Fitting a helical minibinder to a PadR-family protein

The binder covers a surface where helices of the target meet a neighboring pair of strands. Tyrosine, methionine and leucine side chains give this patch a partly hydrophobic character, and acidic and basic residues lie among and around them. The target is the transcription regulator PadR N-terminal domain-containing protein from Ferroacidibacillus organovorans, and the binder is a 65-residue miniprotein with three helices.

Target sequence: MQIDFGGLIILEGQMVKGFIDGILLSILSERESYGYDMMKTVQERTDRQLEIKEGTLYPALRRLEAEGFIVGKWATHEQGARRRYYHITQNGKNELQRMKASWSKNYRIINTFLKEDYSL

Starting binder sequence: NKENINSPKADELRERIQMAGYTVFLKKGGTTEEFPPVLEEIDKYTAGLDESELEKFLEFLRKQQ

Modelled complex:
């Protein structure tokens, strides 16, 4: 599977997993959220350029929870309005910071070769 | 079977159905602002389904994508 980021081809597996994981941790670092709300947030913030479907989102949430980066809890207030709310943990916040640092480094490396906006 | 209606697995399937339902709703021309009442109807419909029925409904929604 290939994901198009402005013509950049990204290897399946680890890159897709890391990309999605960072997005979810970033959203949850701002507020608790639930599945459909996270899908909505991604679409709105990217002007519908990125859609995360259930088949990608649910496994990512399970992986992040299993690794201790987030905790999911059911809202217990009303029948028919139940949502599984996810909360970032301190370990999740630490992992997000690590991901941001790694991304910043990788962005600099990629820009050495792919930056188009200014003459060298 | 009714004992499977309230299982942890059934709850997980309902969560996945909520997400898949949103994708299908948008694909069919719905808007984000229109989805909350649709989600309530999805929740009502799935509340009485057992694990097998929930699995079939989730699979149906995934095929609509």
């Amino acid at each position: 599977m290939q994901i198009d980021f402005g013509g950049l081809i990204i290897l399946e597996g680890q890159m897709v997993k890391g990309f999605i994981d960072g997005i979810l941790l970033s959203i949850l670092s701002e507020r608790e959220s639930y599945g459909y709300d996270m899908m909505k947030t991604v679409q709105e913030r990217t002007d519908r350029q990125l859609e995360i479907k259930e088949g990608t989102l649910y496994p990512a949430l399970r992986r992040l929870e299993a690794e201790g980066f987030i905790v999911g809890k059911w809202a217990t207030h009303e029948q028919g309005a139940r949502r599984r709310y996810y909360h970032i943990t301190q370990n999740g916040k630490n992992e997000l910071q690590r991901m941001k640092a790694s991304w910043s480094k990788n962005y600099r490396i990629i820009n050495t070769f792919l930056k188009e906006d200014y003459s060298l | 079977n009714k004992e499977n209606i309230n299982s942890p697995k059934a709850d997980e399937l309902r969560e996945r159905i909520q997400m898949a339902g949103y994708t299908v709703f948008l694909k069919k021309g719905g808007t984000t602002e229109e989805f909350p009442p649709v989600l309530e109807e999805i929740d009502k419909y799935t509340a009485g389904l057992d694990e097998s029925e929930l699995e079939k409904f989730l699979e149906f929604l995934r095929k609509q994508q």

All structures here are computed, and every verdict on binding is a prediction drawn from a modeled interface, with nothing measured.

In the starting model, the binder's first helix lies across the patch, its second passes the target's Tyr36 and Arg83, and its third offers an arginine to the target's Glu54. Each step makes one substitution in the current lead, meaning the best binder so far, and is judged against that lead.

What does P36G, in the binder's second helix, do to the starting design?

Prediction: P36G is expected to boost binding, and the variant becomes the current lead. The binder's Pro36 only grazes the target's Tyr36, and glycine makes no lasting contact with the target, so no new interaction explains the gain. Proline restricts the backbone and lacks the amide hydrogen used in helical hydrogen bonds. Removing it may let this stretch settle more comfortably.

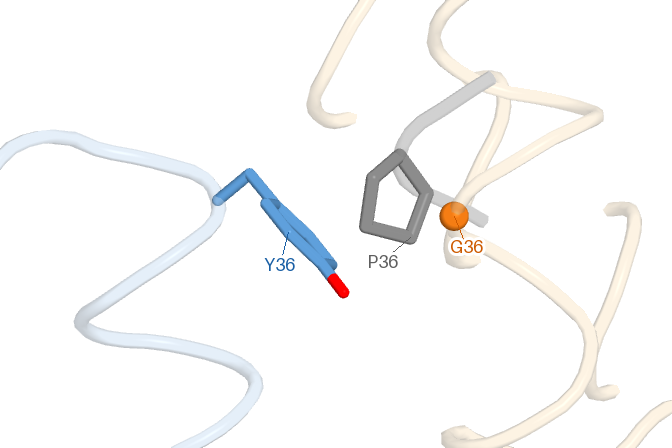
The P36G site, with the old binder residue in gray, the new one in orange and the target's Tyr36 in blue. Only one of the repeated predictions is pictured each time, with dashes for its possible hydrogen bonds; the discussion ignores those that don't recur across predictions.

How does the lead respond when D43R reverses a charge farther along the second helix?

Prediction: Modeled binding diminishes sharply, and the lead keeps Asp43. That aspartate rests against the target's Ala81 and forms a salt bridge with its Arg83. The arginine variant cannot be placed reliably on the target, so its contacts are unknown. A plausible reading is that a long, positive side chain suits this spot poorly in both size and charge.

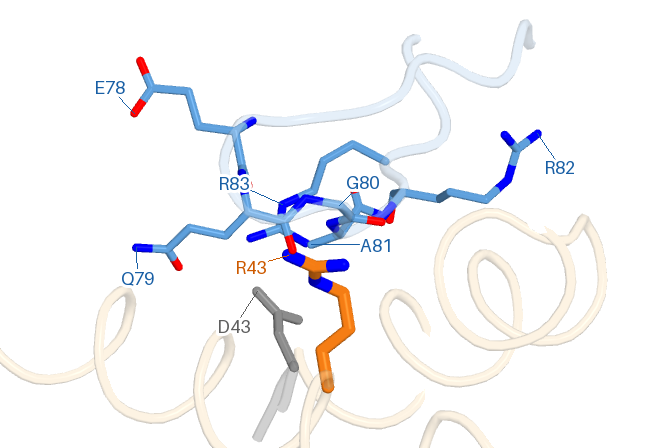
D43R laid onto the earlier design's pose, beside the target's Ala81, Arg82 and Arg83.

What follows from E41K, another charge reversal in the same helix?

Prediction: This substitution is predicted to boost binding, and it joins P36G in the current lead. Neither glutamate nor lysine at binder position 41 stays in touch with the target. Elsewhere, the binder's Glu15 loses its packing against the target's Arg84, and the binder's Glu33 comes near the similarly charged Glu44 of the target. These shifts do not explain the improvement. An effect on the binder's own charge balance is possible.

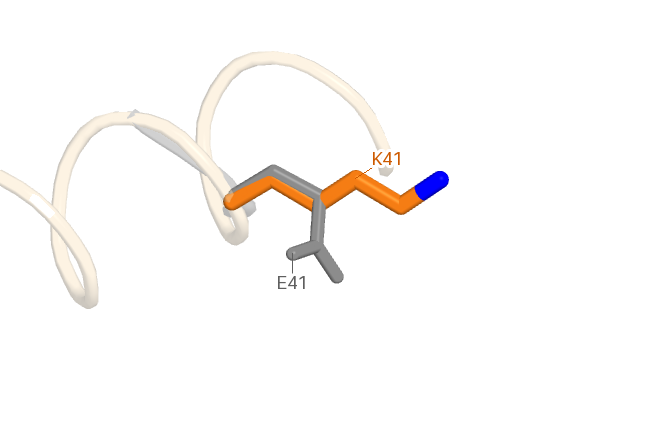
E41K on the binder, with no target residue near enough to be drawn.

What happens when R16F puts an aromatic ring in the first helix?

Prediction: R16F greatly diminishes computed binding and is set aside. The binder's Arg16 lies against the target's Glu54 and Tyr58 and forms a salt bridge with that glutamate. Phenylalanine keeps only the Tyr58 contact. The binder's Glu15 also loses its hydrogen bond and packing with the target's Tyr86, and the binder's Met19 parts from Tyr58. Arginine's pairing with Glu54 may help hold this whole stretch in position.

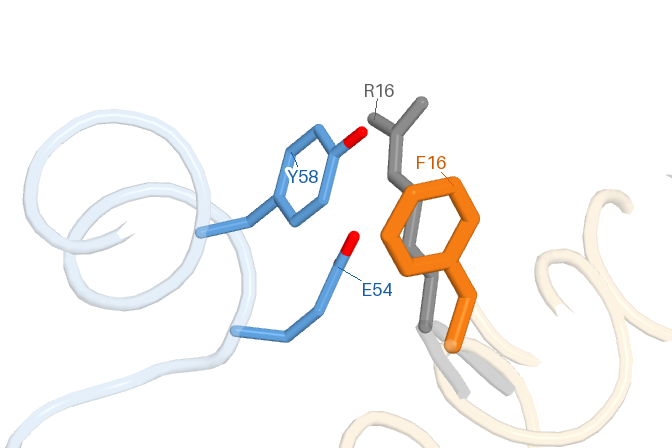
R16F beside the target's Glu54 and Tyr58.

Q18E exchanges an amide for an acid of nearly the same shape in the first helix. How does it fare?

Prediction: Binding is expected to diminish steeply, so Gln18 stays. In the lead, this glutamine leans on the target's Arg83. Glutamate might seem a natural partner for an arginine, yet the variant yields no trustworthy bound arrangement. The cause is unresolved, although the cost of partly burying a new charge is one candidate.

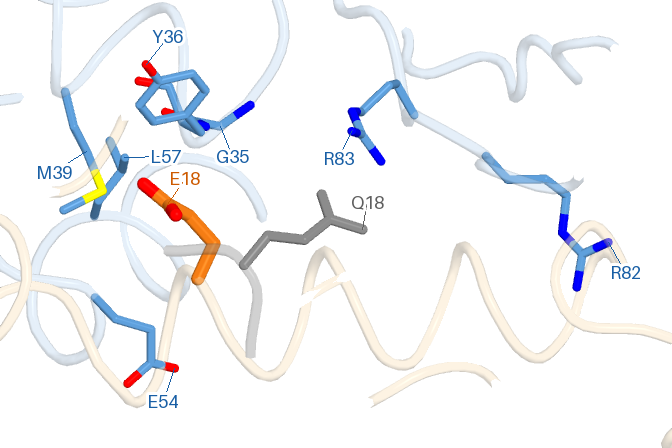
Q18E overlaid on the earlier design's pose, with target residues including Tyr36, Met39, Arg82 and Arg83.

How does tryptophan compare with the lead's arginine in R16W?

Prediction: R16W is predicted to diminish binding, though less than R16F, and the lead is unchanged. Tryptophan retains packing against the target's Tyr58 and replaces the salt bridge to its Glu54 with a hydrogen bond. The binder's Glu15 and Leu26 gain contact with the target's Arg84 and Glu51, respectively, and the binder's Thr23 hydrogen-bonds to the Glu54 backbone. Keeping a polar link to Glu54 may soften the loss, but the added contacts apparently fall short of replacing a charge pair.

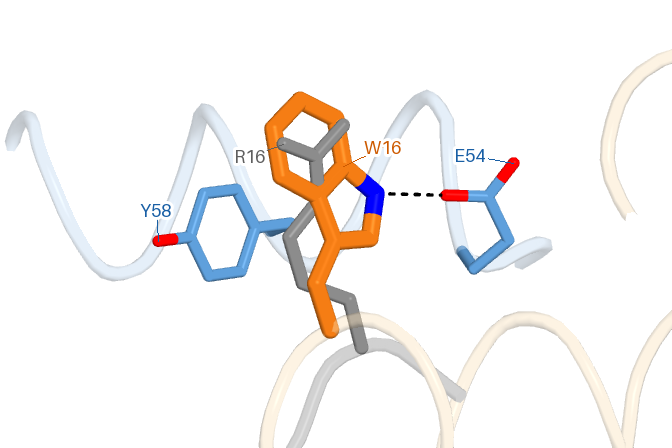
R16W with the target's Glu54 and Tyr58.

What is the effect of T32I, which makes a second-helix position more hydrophobic?

Prediction: Modeled binding stays about the same, and Thr32 is retained. Both residues are branched near the backbone, and both rest against the target's Lys40. The target's Gln43 gains a hydrogen bond and packing from the binder's Tyr22 while losing touch with the binder's Leu26. The binder's Glu33 also no longer sits close to the target's Glu44. These changes seem either minor or mutually offsetting.

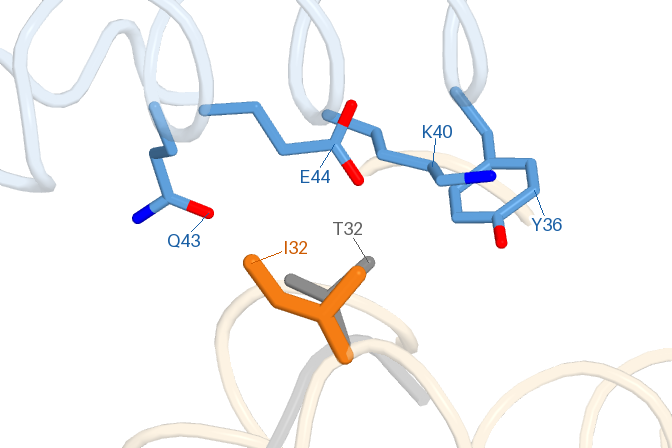
T32I near the target's Tyr36, Lys40, Gln43 and Glu44.

Where does Y22G, which removes a side chain from the first helix, leave the design?

Prediction: Y22G diminishes predicted binding and is not carried forward. The binder's Tyr22 spreads across the target's Tyr36, Met39 and Lys40, whereas glycine only brushes Tyr36. The binder's Gln18 and Leu39 also lose their respective contacts with the target's Arg83 and Tyr36. New packing appears, from the binder's Glu15 onto the target's Trp74 and Arg84 and from the binder's Leu26 onto Tyr36, but it seemingly cannot make up for the missing ring. Glycine may also loosen the helix.

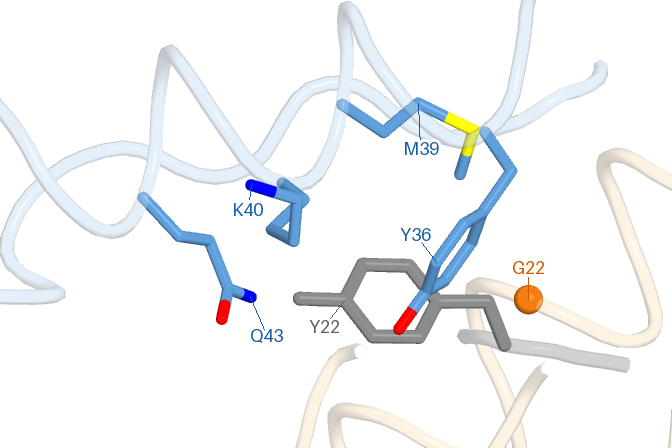
Y22G opposite the target's Tyr36, Met39, Lys40 and Gln43.

M19F trades one hydrophobic residue for another in the first helix. What is the result?

Prediction: Computed binding is greatly diminished, and the lead keeps Met19. This methionine nestles among the target's Gly35, Met39, Glu54, Leu57 and Tyr58. With phenylalanine, the model gives no dependable placement of the binder. The likely lesson concerns shape: a slender, flexible chain can follow a recess that a rigid ring may not enter.

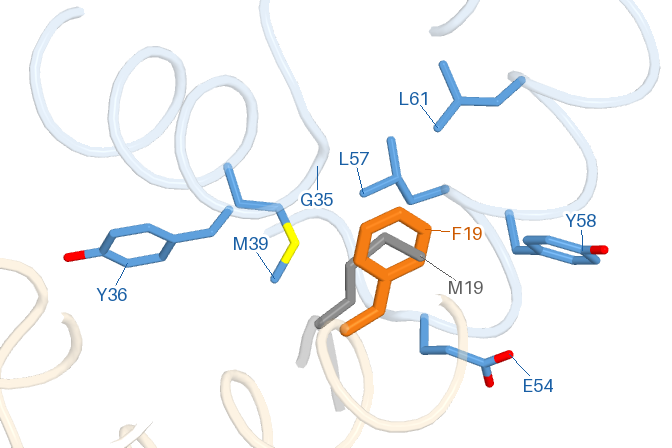
M19F among target residues including Gly35, Met39, Glu54, Leu57 and Tyr58.

What comes of T23S, which trims a methyl group from the first helix?

Prediction: T23S is predicted to boost binding, and the current lead becomes P36G+E41K+T23S. The binder's Thr23 sits against the target's Lys53, while serine instead forms a hydrogen bond with the target's Glu51, in the same loop. Losing the methyl group may free the hydroxyl to turn toward this acceptor.

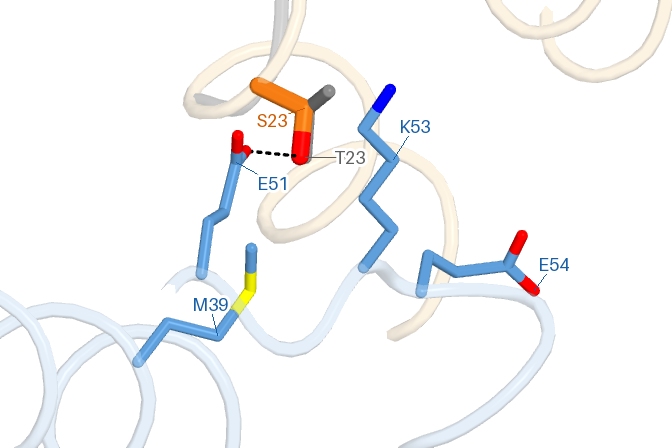
T23S near the target's Met39, Glu51, Lys53 and Glu54.

How does R16Y, which offers a ring bearing a hydroxyl, perform in this lead?

Prediction: It is expected to diminish binding severely, so Arg16 remains. Like phenylalanine, tyrosine touches the target's Tyr58 but gives up arginine's packing and salt bridge with Glu54. The binder's Glu15 loses its hold on the target's Tyr58 and Tyr86, while the binder's Thr32 picks up contact with the target's Glu44. Among the aromatic replacements, those that abandon Glu54 also disturb Glu15 and fare worst, suggesting that these interactions support each other.

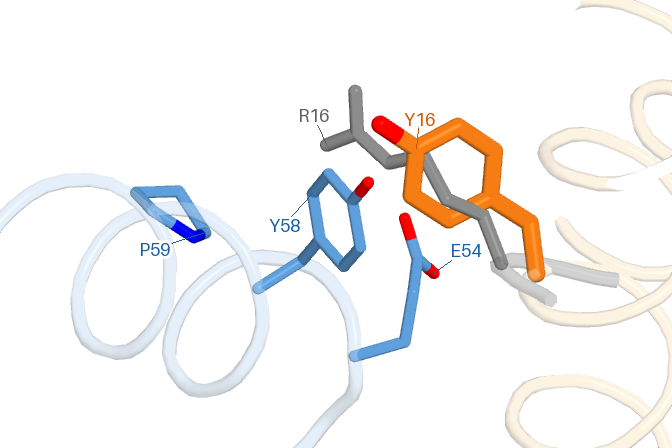
R16Y beside the target's Glu54, Tyr58 and Pro59.

What does E12L do by replacing a charge with a hydrophobic group early in the first helix?

Prediction: Predicted binding is essentially unchanged, and the lead stays as it is. The binder's Glu12 forms a salt bridge with the target's Arg62. Leucine lies against the target's Trp74 instead, and the binder's Glu15 loses contact with the target's Tyr58. Hydrophobic packing may roughly repay the lost charge pair, or neither may contribute much.

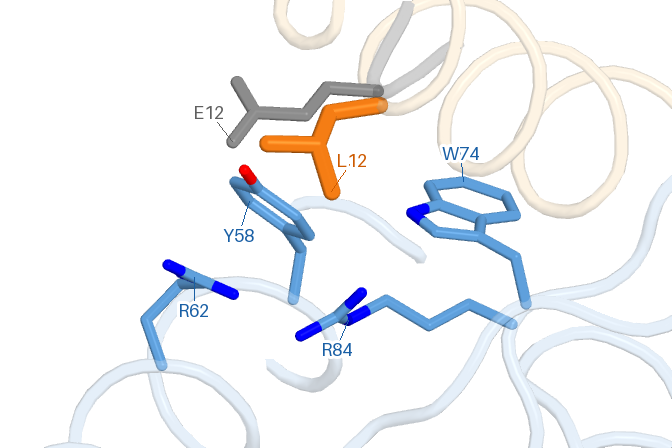
E12L with the target's Tyr58, Arg62, Trp74 and Arg84.

D43E keeps the negative charge and lengthens the side chain by one carbon. How does that play out?

Prediction: D43E strongly diminishes modeled binding and is dropped. Like aspartate, glutamate touches the target's Ala81 and forms a salt bridge with its Arg83. However, the binder's Leu39 no longer lies against Arg83, while the binder's Glu15 gains contact with the target's Arg84. These modest differences do not clearly account for so large a loss. Taken with D43R, the result suggests that length matters here, perhaps because aspartate holds Arg83 where Leu39 can reach it.

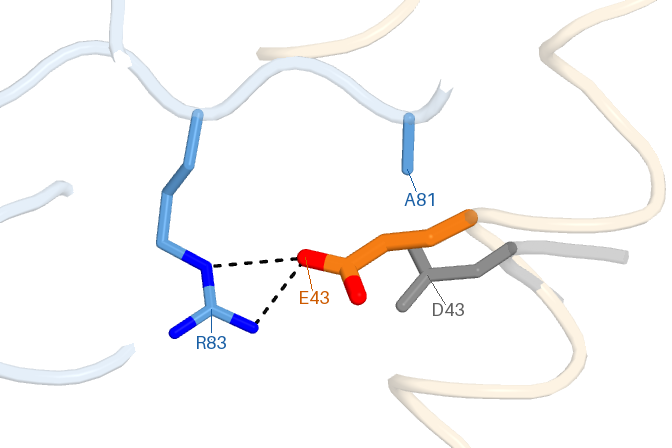
D43E next to the target's Ala81 and Arg83.

What happens when S23E exchanges the lead's serine for glutamate?

Prediction: Binding is predicted to diminish, and Ser23 is kept. The hydrogen bond to the target's Glu51 gives way to a close approach between negative charges. The new glutamate does lie along the target's Lys53 and hydrogen-bond to the backbone of its Glu54, but repulsion and the loss of a donor for Glu51 probably outweigh those gains.

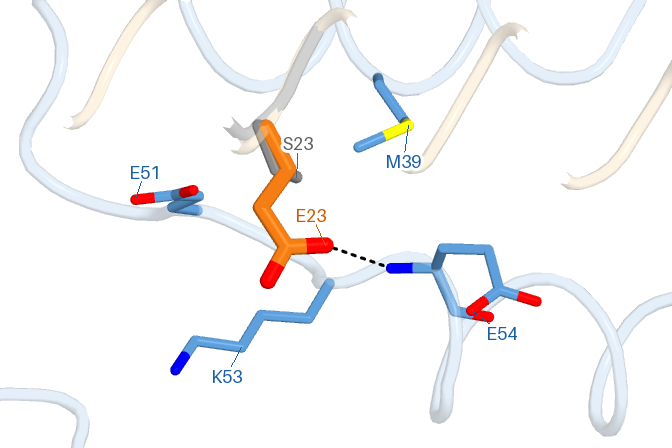
S23E near the target's Met39, Glu51, Lys53 and Glu54.

How does the first-helix charge reversal E12R affect the lead?

Prediction: Computed binding holds roughly level, so Glu12 stays. Arginine gives up the salt bridge to the target's Arg62 and makes one with the target's Glu65. It also lies against the target's Tyr58, Trp74 and Arg84 and hydrogen-bonds to its Tyr86, but it brings positive charge close to Arg62 and Arg84. Attraction and repulsion may cancel. Since acidic, hydrophobic and basic residues all fare alike, the position may simply be permissive.

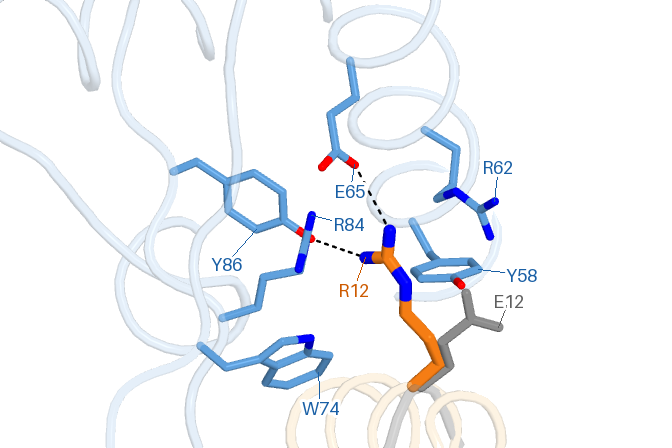
E12R among the target's Tyr58, Arg62, Glu65, Trp74, Arg84 and Tyr86.

What does S23N bring by putting a neutral amide in place of the hydroxyl?

Prediction: S23N leaves expected binding about where it is and is not adopted. Asparagine preserves the hydrogen bond to the target's Glu51, adds others to the backbone of its Ile52 and Glu54, and touches its Lys53. The binder's Leu26 also meets Glu51. The extra contacts bring no clear benefit, perhaps because burying polar groups has its own cost. Serine and asparagine share the Glu51 bond that threonine and glutamate lack, making it the likeliest useful feature.

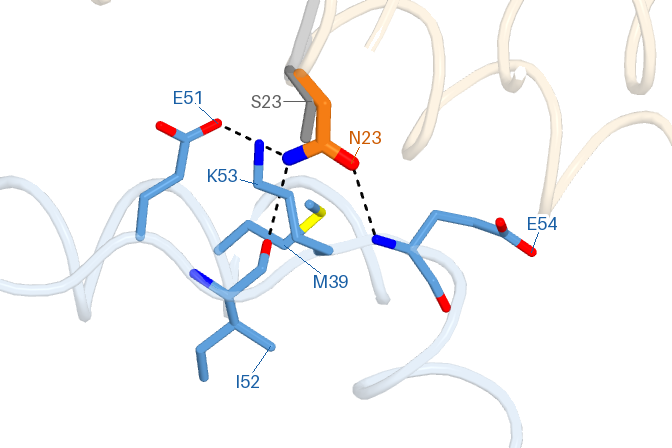
S23N with the target's Met39, Glu51, Ile52, Lys53 and Glu54.

The best design overall is P36G+E41K+T23S. Together these substitutions are predicted to boost binding greatly over the start, and the interface is modeled with confidence.

Final binder sequence: NKENINSPKADELRERIQMAGYSVFLKKGGTTEEFGPVLEKIDKYTAGLDESELEKFLEFLRKQQ

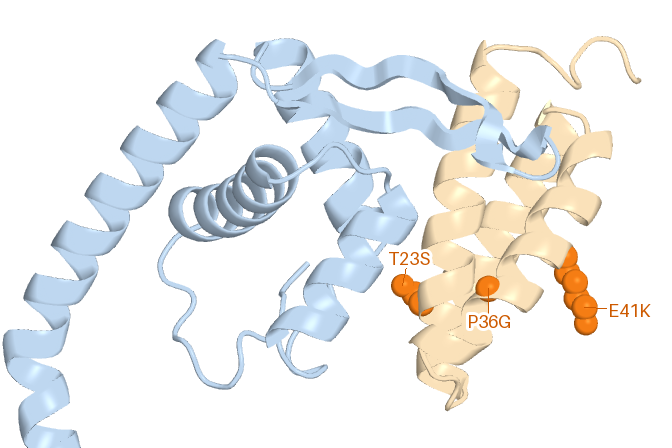
The whole final complex, with the target in pale blue, the binder in pale orange and the side chains changed by P36G+E41K+T23S as orange spheres.

For this target, the predictions favor a first helix with flexible methionine at position 19, fitted among the target's Met39, Leu57 and Tyr58, and a broad side chain such as tyrosine at 22, covering the target's Tyr36, Met39 and Lys40. Around that center, they favor arginine at binder position 16 to pair with the target's Glu54, and neutral glutamine at 18 and short, acidic aspartate at 43 to meet the target's Arg83. Binder position 23 does best with a small, neutral hydrogen-bond donor, serine or asparagine, for the target's Glu51. The link from the binder's Glu15 to the target's Tyr86 also looks worth preserving, though the evidence is indirect.

Glycine at binder position 36 and lysine at 41 are favored without any steady contact with the target, while positions 12 and 32 tolerate the alternatives tried. The predictions argue against aromatic rings at binder positions 16 and 19, glutamate at 18 or 23, removal of the side chain at 22, and a longer residue at 43, even one that keeps the charge.